# Side-chain replacements in a nanobody designed against a *Nocardia* DUF6968 protein

The target was the DUF6968 domain-containing protein from *Nocardia cyriacigeorgica*.

Target sequence: MRMREFLGSPIAVRELTKDGHPVTVEIAQPDELDGGGGYGCSIRITGLPGPARVTTIGGLDSVHALTLALVWADQVLTQEGCLWEGNPHLGFAPGSNQ

Starting nanobody, numbered sequentially rather than by an antibody scheme: QVQLVESGGGLVQPGGSLRLSCAASGFTFSNYYMNWVRQPPGKGLEWVSDISGSGKRTTYADSVEGRFTIIRDNDKKMVYLQMTSLKTEDTAVYYCARGAMDPGDFLIINEFDYEGQGTQVTVSS

Structure prediction before any mutation:
Amino acid sequence: MRMREFLGSPIAVRELTKDGHPVTVEIAQPDELDGGGGYGCSIRITGLPGPARVTTIGGLDSVHALTLALVWADQVLTQEGCLWEGNPHLGFAPGSNQ
Amino acid sequence: QVQLVESGGGLVQPGGSLRLSCAASGFTFSNYYMNWVRQPPGKGLEWVSDISGSGKRTTYADSVEGRFTIIRDNDKKMVYLQMTSLKTEDTAVYYCARGAMDPGDFLIINEFDYEGQGTQVTVSS
Repeated sequence: MRMREFLGSPIAVRELTKDGHPVTVEIAQPDELDGGGGYGCSIRITGLPGPARVTTIGGLDSVHALTLALVWADQVLTQEGCLWEGNPHLGFAPGSNQ
Repeated sequence: QVQLVESGGGLVQPGGSLRLSCAASGFTFSNYYMNWVRQPPGKGLEWVSDISGSGKRTTYADSVEGRFTIIRDNDKKMVYLQMTSLKTEDTAVYYCARGAMDPGDFLIINEFDYEGQGTQVTVSS
């Protein structure tokens, strides 16, 4: 059961690999949460074991939600052992490489 | 495989208290948000509360805030719902549900699947 859908075309896409298999990361346009009180930025990850999952990261405004979503994606996909063009530094967020 | 087993439901009078438990297995428990959701008679699912992977973030539906407390024990792979000041409208089947992966106490907007049979809570005079 999902509480939010991934709406529309992604605003950004990155292709990664895990154990030689493709992993696709799609980033949605941040939008205002239902009932107000902030913004959400959805990330869809396809290619990890199990079905594709959409995770929505909240923030104070659209910029904050987007920034946190990128940090979230970097941390999750690094923990999964994903590579970006063969590199373990995925580059989603400032400082993720050092 | 992911398993979630709820327990602790029962019949209670208005104003009473109950503590629900959920035993988790089959995944790295501390890496995930955990949720309580409920299904009142003849209604759809209603989100109740969530808790971040570390336990530092908790949120509640307006209808239960101040009366319910979500707690997790990552060593025992358990999540609990402490319910107080129960009302007849709290009558429902309660489910625990695994949420999104949470590597750093992010604010995650309610994304979850439930997989257990749930536990019945009945609040009646």

All structures and outcomes described here were computed predictions, and none was confirmed by experiment.

## The helix and strand contacts of CDR3

The first trial introduced P103M/F106S into the binder's third complementarity-determining region (CDR3), and predicted affinity fell sharply. In the starting design, both residues lay against a target helix, Pro103 on its Trp72, Gln75 and Val76, and Phe106 on its Leu68, Val71, Trp72 and Gln75. The variant could not be placed reliably. Serine probably covered this largely nonpolar surface poorly, while methionine lacked proline's backbone restraint, but the two effects were not separable.

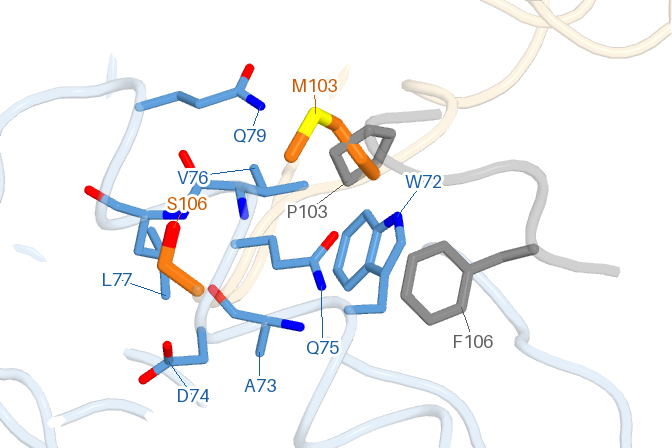
P103M/F106S laid onto the starting pose, with old side chains in gray, new ones in orange and target residues, including Trp72, Gln75 and Val76, in blue. Throughout, dashed lines are the polar contacts of just the one model drawn; the description keeps to bonds found in a majority of the models.

With E111Q/D113V, predicted affinity also fell far below that of the starting design, which remained the current lead. Binder Glu111 had formed a salt bridge with Arg53 and a hydrogen bond to the backbone of Val54, both on a target strand, whereas binder Asp113 had no consistent partner. No dependable complex emerged, plausibly because removing both carboxylates left this stretch unable to balance the arginine's charge.

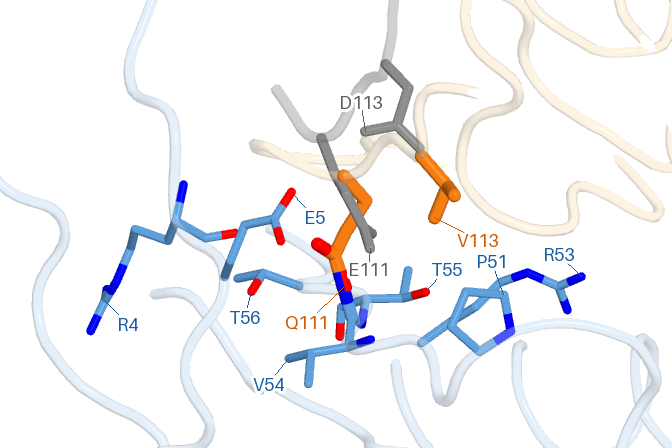
E111Q/D113V beside target Arg53, Val54 and Thr55.

The third trial, P103F/L107Y, produced a large fall in predicted affinity. Binder Leu107 had rested on target Gly58, with a hydrogen bond joining their backbones. The new rings had no trustworthy modelled position, but their bulk may have been hard to accommodate at the helix, the strand or both.

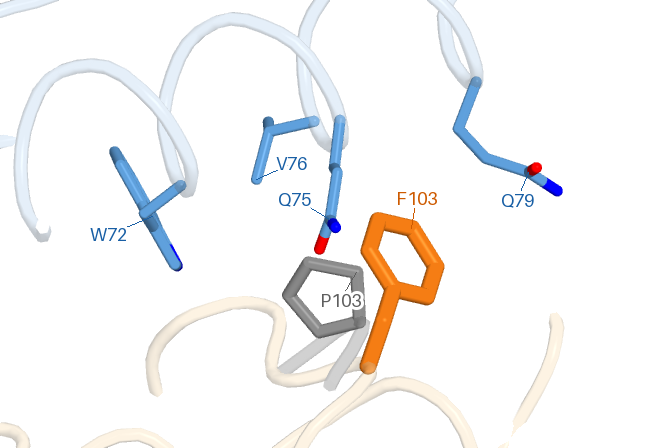
P103F near target Trp72, Gln75, Val76 and Gln79.

Predicted affinity fell steeply again with F112H/D113L. Binder Phe112 had touched target Met1, a nonpolar contact for which the smaller, more polar histidine may have been less suited. Leucine at binder position 113 also removed a negative charge. The variant's binding mode was unresolved, leaving either explanation open.

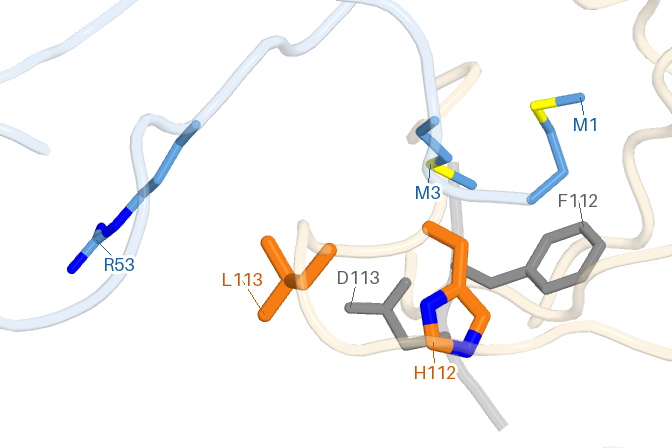
F112H/D113L with target Met1, Met3 and Arg53.

The fifth trial combined M101E/L107Y, and predicted affinity fell heavily. Binder Met101 had lain against target Val76 and used its backbone to hydrogen-bond with target Trp72. No reliable arrangement was found for the variant. Burying a glutamate beside valine would be costly, although the tyrosine, shared with the third trial, could equally have contributed.

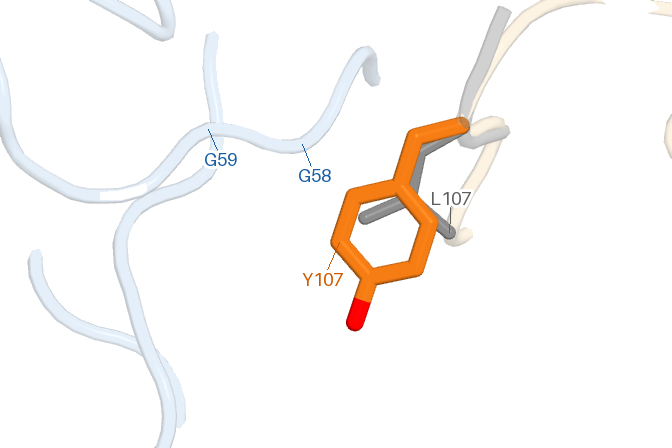
L107Y next to target Gly58 and Gly59.

R98Y/I108S likewise caused a marked fall in predicted affinity. Binder Arg98, at the base of CDR3, had sat near the similarly charged target Arg53, and binder Ile108 had leaned on target Thr55. Removing the repulsion might have been expected to help, yet the complex became uncertain. Any relief was perhaps outweighed by the loss of isoleucine's nonpolar surface or by a poor fit of the tyrosine.

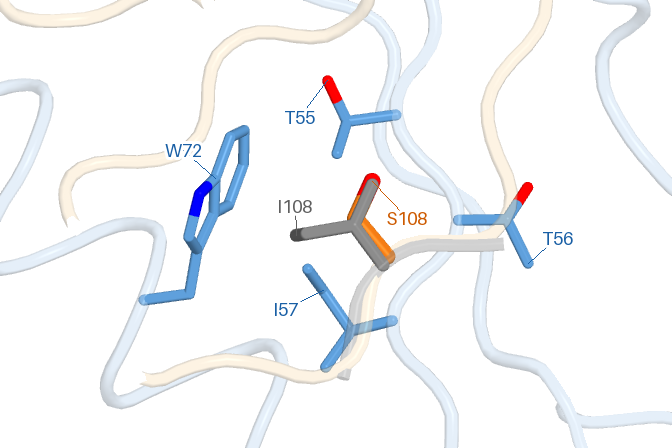
I108S among target Thr55, Thr56, Ile57 and Trp72.

In the seventh trial, P103I/E111D, predicted affinity fell, though less severely. One replacement removed the binder's proline from the target helix, and the other shortened the acid facing target Arg53 while preserving its charge. Without a credible structure, the loss could not be assigned to either, although a less rigid loop was one possible cause.

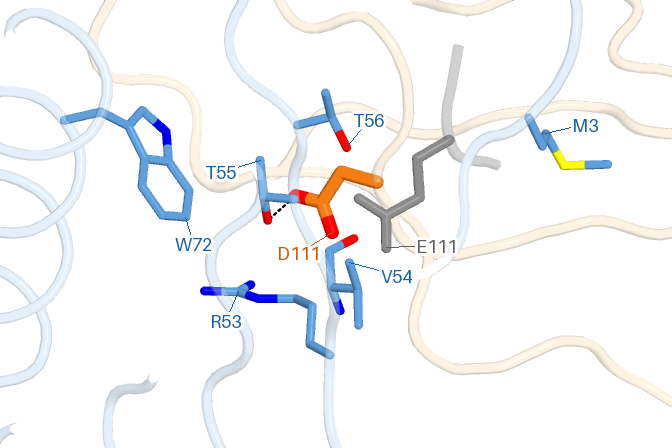
E111D near target Arg53, Val54 and Thr55.

P103V/D113N followed, with a pronounced fall in predicted affinity and no well-defined complex. Valine resembles proline in size and is also nonpolar, but does not lock the backbone. Since binder Asp113 had lacked a stable contact, the result suggested that proline's geometry mattered, though the lost charge might also have counted.

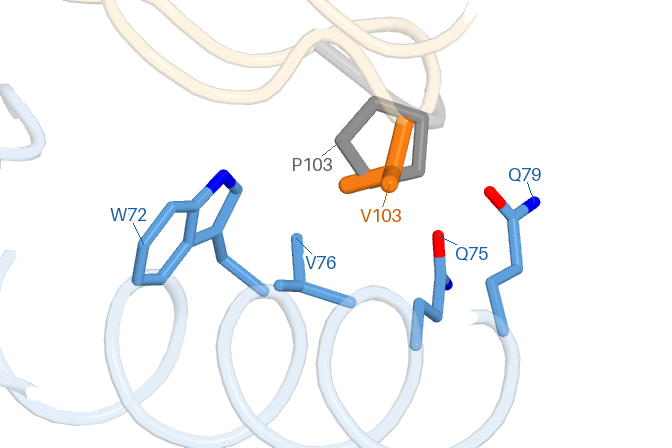
P103V facing target Trp72, Gln75, Val76 and Gln79.

For P103W/F112V, predicted affinity fell far below that of the current lead. The binder's compact contact with the helix became a bulky indole, and its ring against target Met1 became a short branched group. Neither could be located with confidence. Every variant lacking binder Pro103 had now fared worse, consistent with a preference for proline, but each had carried a second replacement.

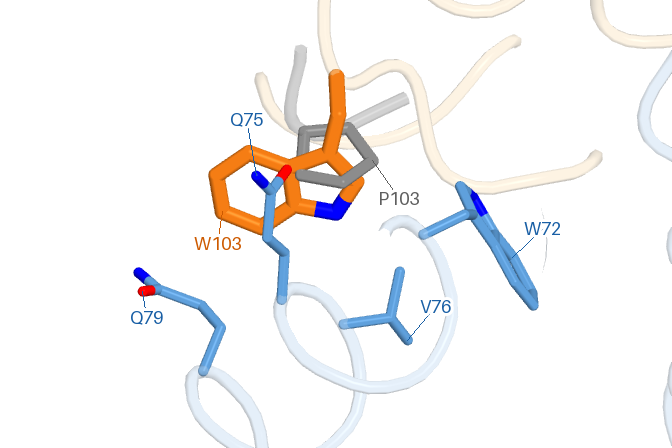
P103W alongside target Trp72, Gln75, Val76 and Gln79.

## The surface around target Arg53 and Trp72

The tenth trial introduced M101P/E111D, and predicted affinity rose, making this variant the current lead. Binder Pro101 preserved the backbone hydrogen bond to target Trp72 and the contact with target Val76. Binder Asp111 kept the salt bridge to target Arg53, while its hydrogen bond moved along the strand from the Val54 backbone to Thr55. Binder Ile108 additionally reached target Ile57.

Proline may have steadied a loop conformation that already suited the target, although the gain belonged to the pair. The shorter acid was evidently acceptable here, which pointed toward P103I as the likelier liability in the seventh trial.

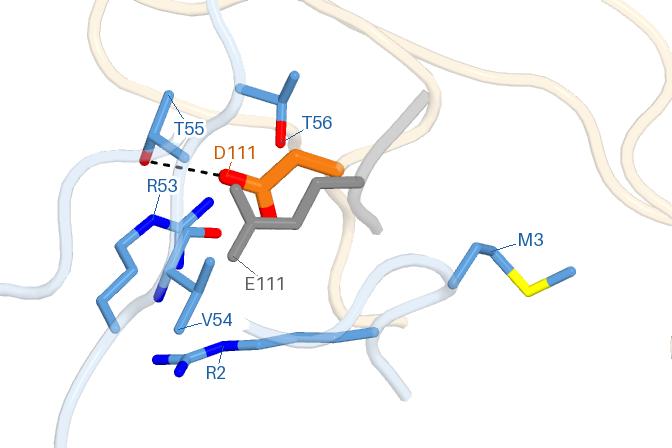
E111D with target Met3, Arg53, Val54 and Thr55.

When A100E/L107Q was made in this background, predicted affinity fell sharply. Binder Ala100 had only grazed target Arg53 and Thr55, and binder Leu107 had covered target Gly58. An acid near the arginine might seem attractive, but the variant had no reliable placement. Glutamate may have lacked room, or glutamine may have been too polar for the surface that leucine had occupied.

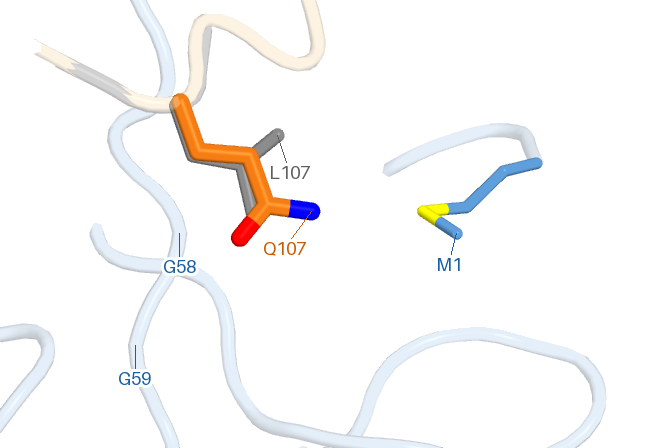
L107Q near target Met1, Gly58 and Gly59.

The twelfth trial, P101Y/F106H, brought another large fall in predicted affinity. Both replacements altered the binder's helix-facing side, removing the proline against target Val76 and the phenyl ring against target Leu68, Val71, Trp72 and Gln75. The resulting contacts were indeterminate. As with serine earlier, a more polar residue at binder position 106 probably matched this patch poorly, though the tyrosine could also have disturbed the loop.

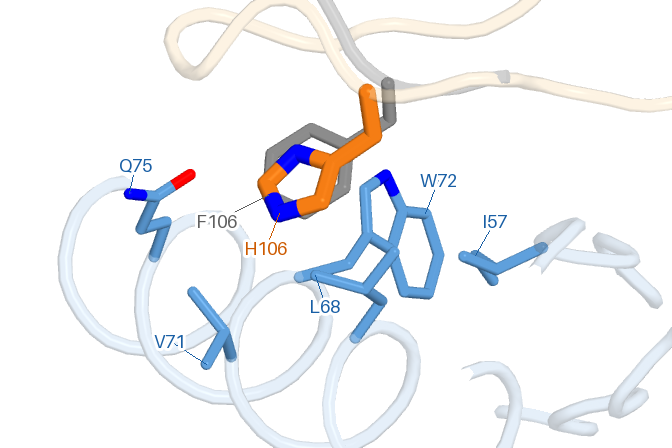
F106H amid target Ile57, Leu68, Val71, Trp72 and Gln75.

## The strand edge and the target's amino terminus

With I109Y/D111Y, predicted affinity fell, although the complex remained well defined. Binder Tyr109 retained isoleucine's contacts with target Leu33 and Thr56, including the backbone pairing with Thr56, and also reached target Arg2 and Gly58. Binder Tyr111 lay against target Arg53 but gave up both the salt bridge and the hydrogen bond to target Thr55. Binder Ile108 also lost touch with target Ile57. The broader aromatic contacts apparently did not compensate for these losses.

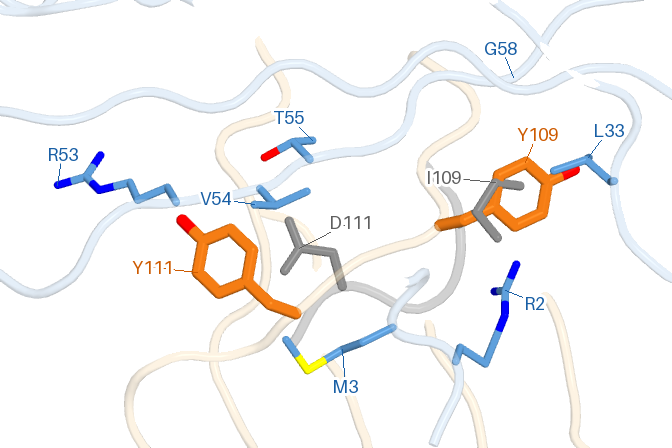
I109Y/D111Y with target Arg2, Leu33, Arg53, Thr55 and Gly58.

The fourteenth trial made L107P/D113E, and predicted affinity rose, so both replacements joined Pro101 and Asp111 in the current lead. Binder Pro107 kept the contact and backbone hydrogen bond with target Gly58 and added contacts with target Ile57 and Leu68, spanning strand and helix. Binder Asp113 had acquired a salt bridge to target Arg53 in the preceding lead, and glutamate maintained it.

The surrounding contacts shifted as well. Binder Pro101 gained target Arg53, and binder Ile109 exchanged target Leu33 for Gly58, while binder Phe106 and Ile108 released target Leu68 and Ile57, respectively. Proline thus seemed to take over surface from its neighbours while stiffening the loop, although its contribution was not isolated.

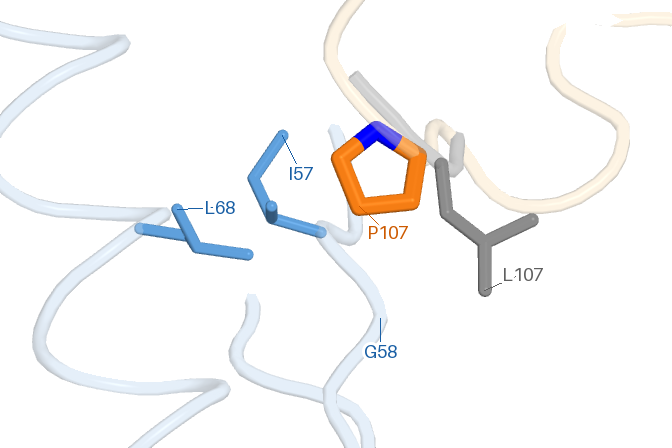
L107P against target Ile57, Gly58 and Leu68.

P101L/E113D came next, and predicted affinity fell. Binder Leu101 still hydrogen-bonded through its backbone to target Trp72 and touched target Val76, but lacked proline's contact with target Arg53. The shorter binder Asp113 no longer held a salt bridge to that arginine. Elsewhere, binder Ile109 regained target Leu33, and the binder's framework residue Leu45 parted from target Met1. Weaker engagement of the arginine from both positions was a reasonable explanation.

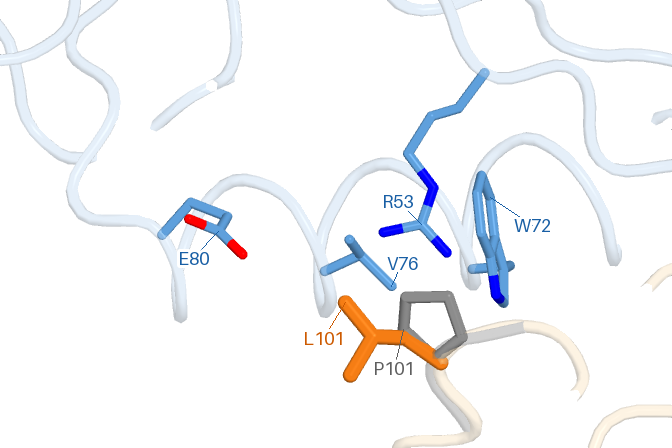
P101L among target Arg53, Trp72, Val76 and Glu80.

In the sixteenth trial, D111E/F112Y, predicted affinity rose and the variant became the current lead. By this stage, binder Asp111 had retained only its hydrogen bond to target Thr55. The longer glutamate kept that bond, restored the salt bridge to target Arg53 and lay against target Met3 and Thr55. Whereas binder Phe112 had touched target Met1, tyrosine rested on target Arg2 and paired with it backbone to backbone. Binder Leu45 lost its contact with target Met1.

The gain plausibly came from securing the strand and the amino-terminal segment together, but the new backbone bond did not itself explain a need for tyrosine's hydroxyl. The return to the original glutamate suggested that the preferred length of this acid depended on its neighbours.

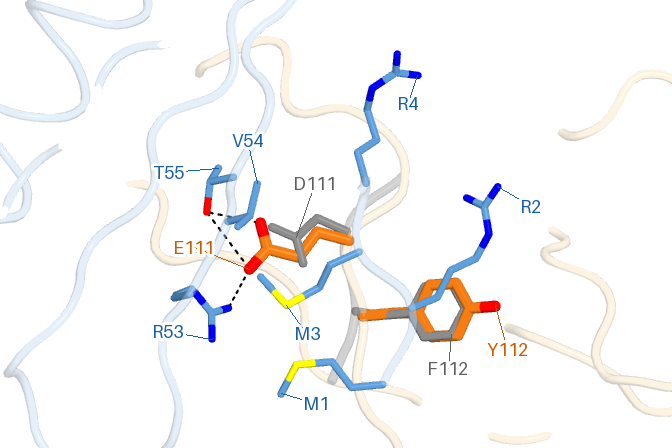
D111E/F112Y beside target Met1, Arg2, Met3, Arg53 and Thr55.

After P107L/E113K, predicted affinity fell steeply. Binder Leu107 kept its interactions with target Gly58 but lost target Ile57 and Leu68, which binder Phe106 picked up, and binder Ile109 lost its contact with Gly58. Binder Glu113 had rested on target Met1 in the current lead, whereas lysine scarcely reached it. Because leucine had been compatible with earlier leads, the size of the fall may partly have reflected a new positive charge in the region of target Arg53.

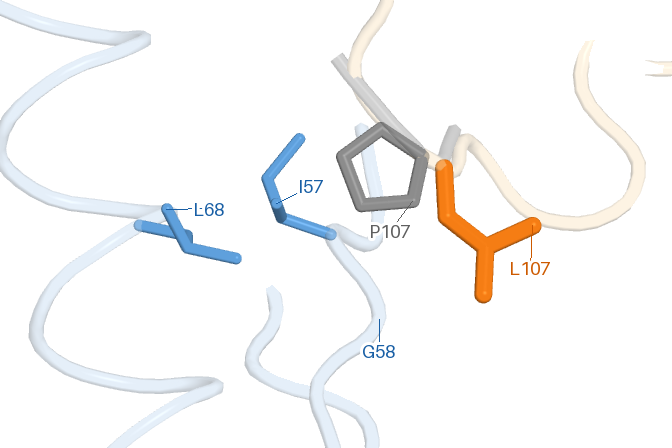
P107L next to target Ile57, Gly58 and Leu68.

## The interface as a whole

The best design was that of the sixteenth trial. It carried M101P/L107P/F112Y/D113E relative to the start, with a confidently modelled interface and a much higher predicted affinity.

Final sequence: QVQLVESGGGLVQPGGSLRLSCAASGFTFSNYYMNWVRQPPGKGLEWVSDISGSGKRTTYADSVEGRFTIIRDNDKKMVYLQMTSLKTEDTAVYYCARGAPDPGDFPIINEYEYEGQGTQVTVSS

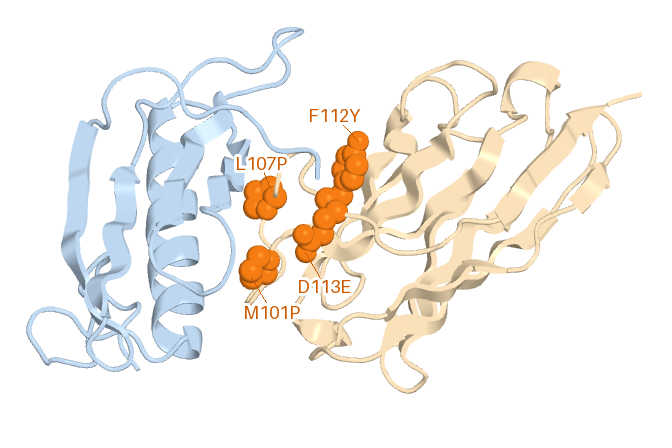
The final complex, with the target in pale blue, the binder in pale orange and the side chains of M101P/L107P/F112Y/D113E as orange spheres.

The predictions favored a binder whose CDR3 covered the target's helix and paired with its adjacent strand. Against the helix, they favored compact, rigid prolines at binder positions 101 and 103, both on target Val76, and a nonpolar aromatic ring at 106 over target Val71, Trp72 and Gln75. Along the strand, binder Pro107, Ile108 and Ile109 supplied nonpolar contacts, with backbone hydrogen bonds from 107 to target Gly58 and from 109 to target Thr56. Beyond these, the preferred combination was an acid at binder position 111 able to reach target Arg53 and Thr55, tyrosine at 112 against target Arg2, and glutamate at 113 beside target Met1.

The predictions disfavored variants that replaced binder Pro103, put polar side chains at binder positions 106 to 108, or removed or reversed the negative charge at 111 or 113. Since replacements were always made in pairs, these preferences applied most securely to the combinations examined.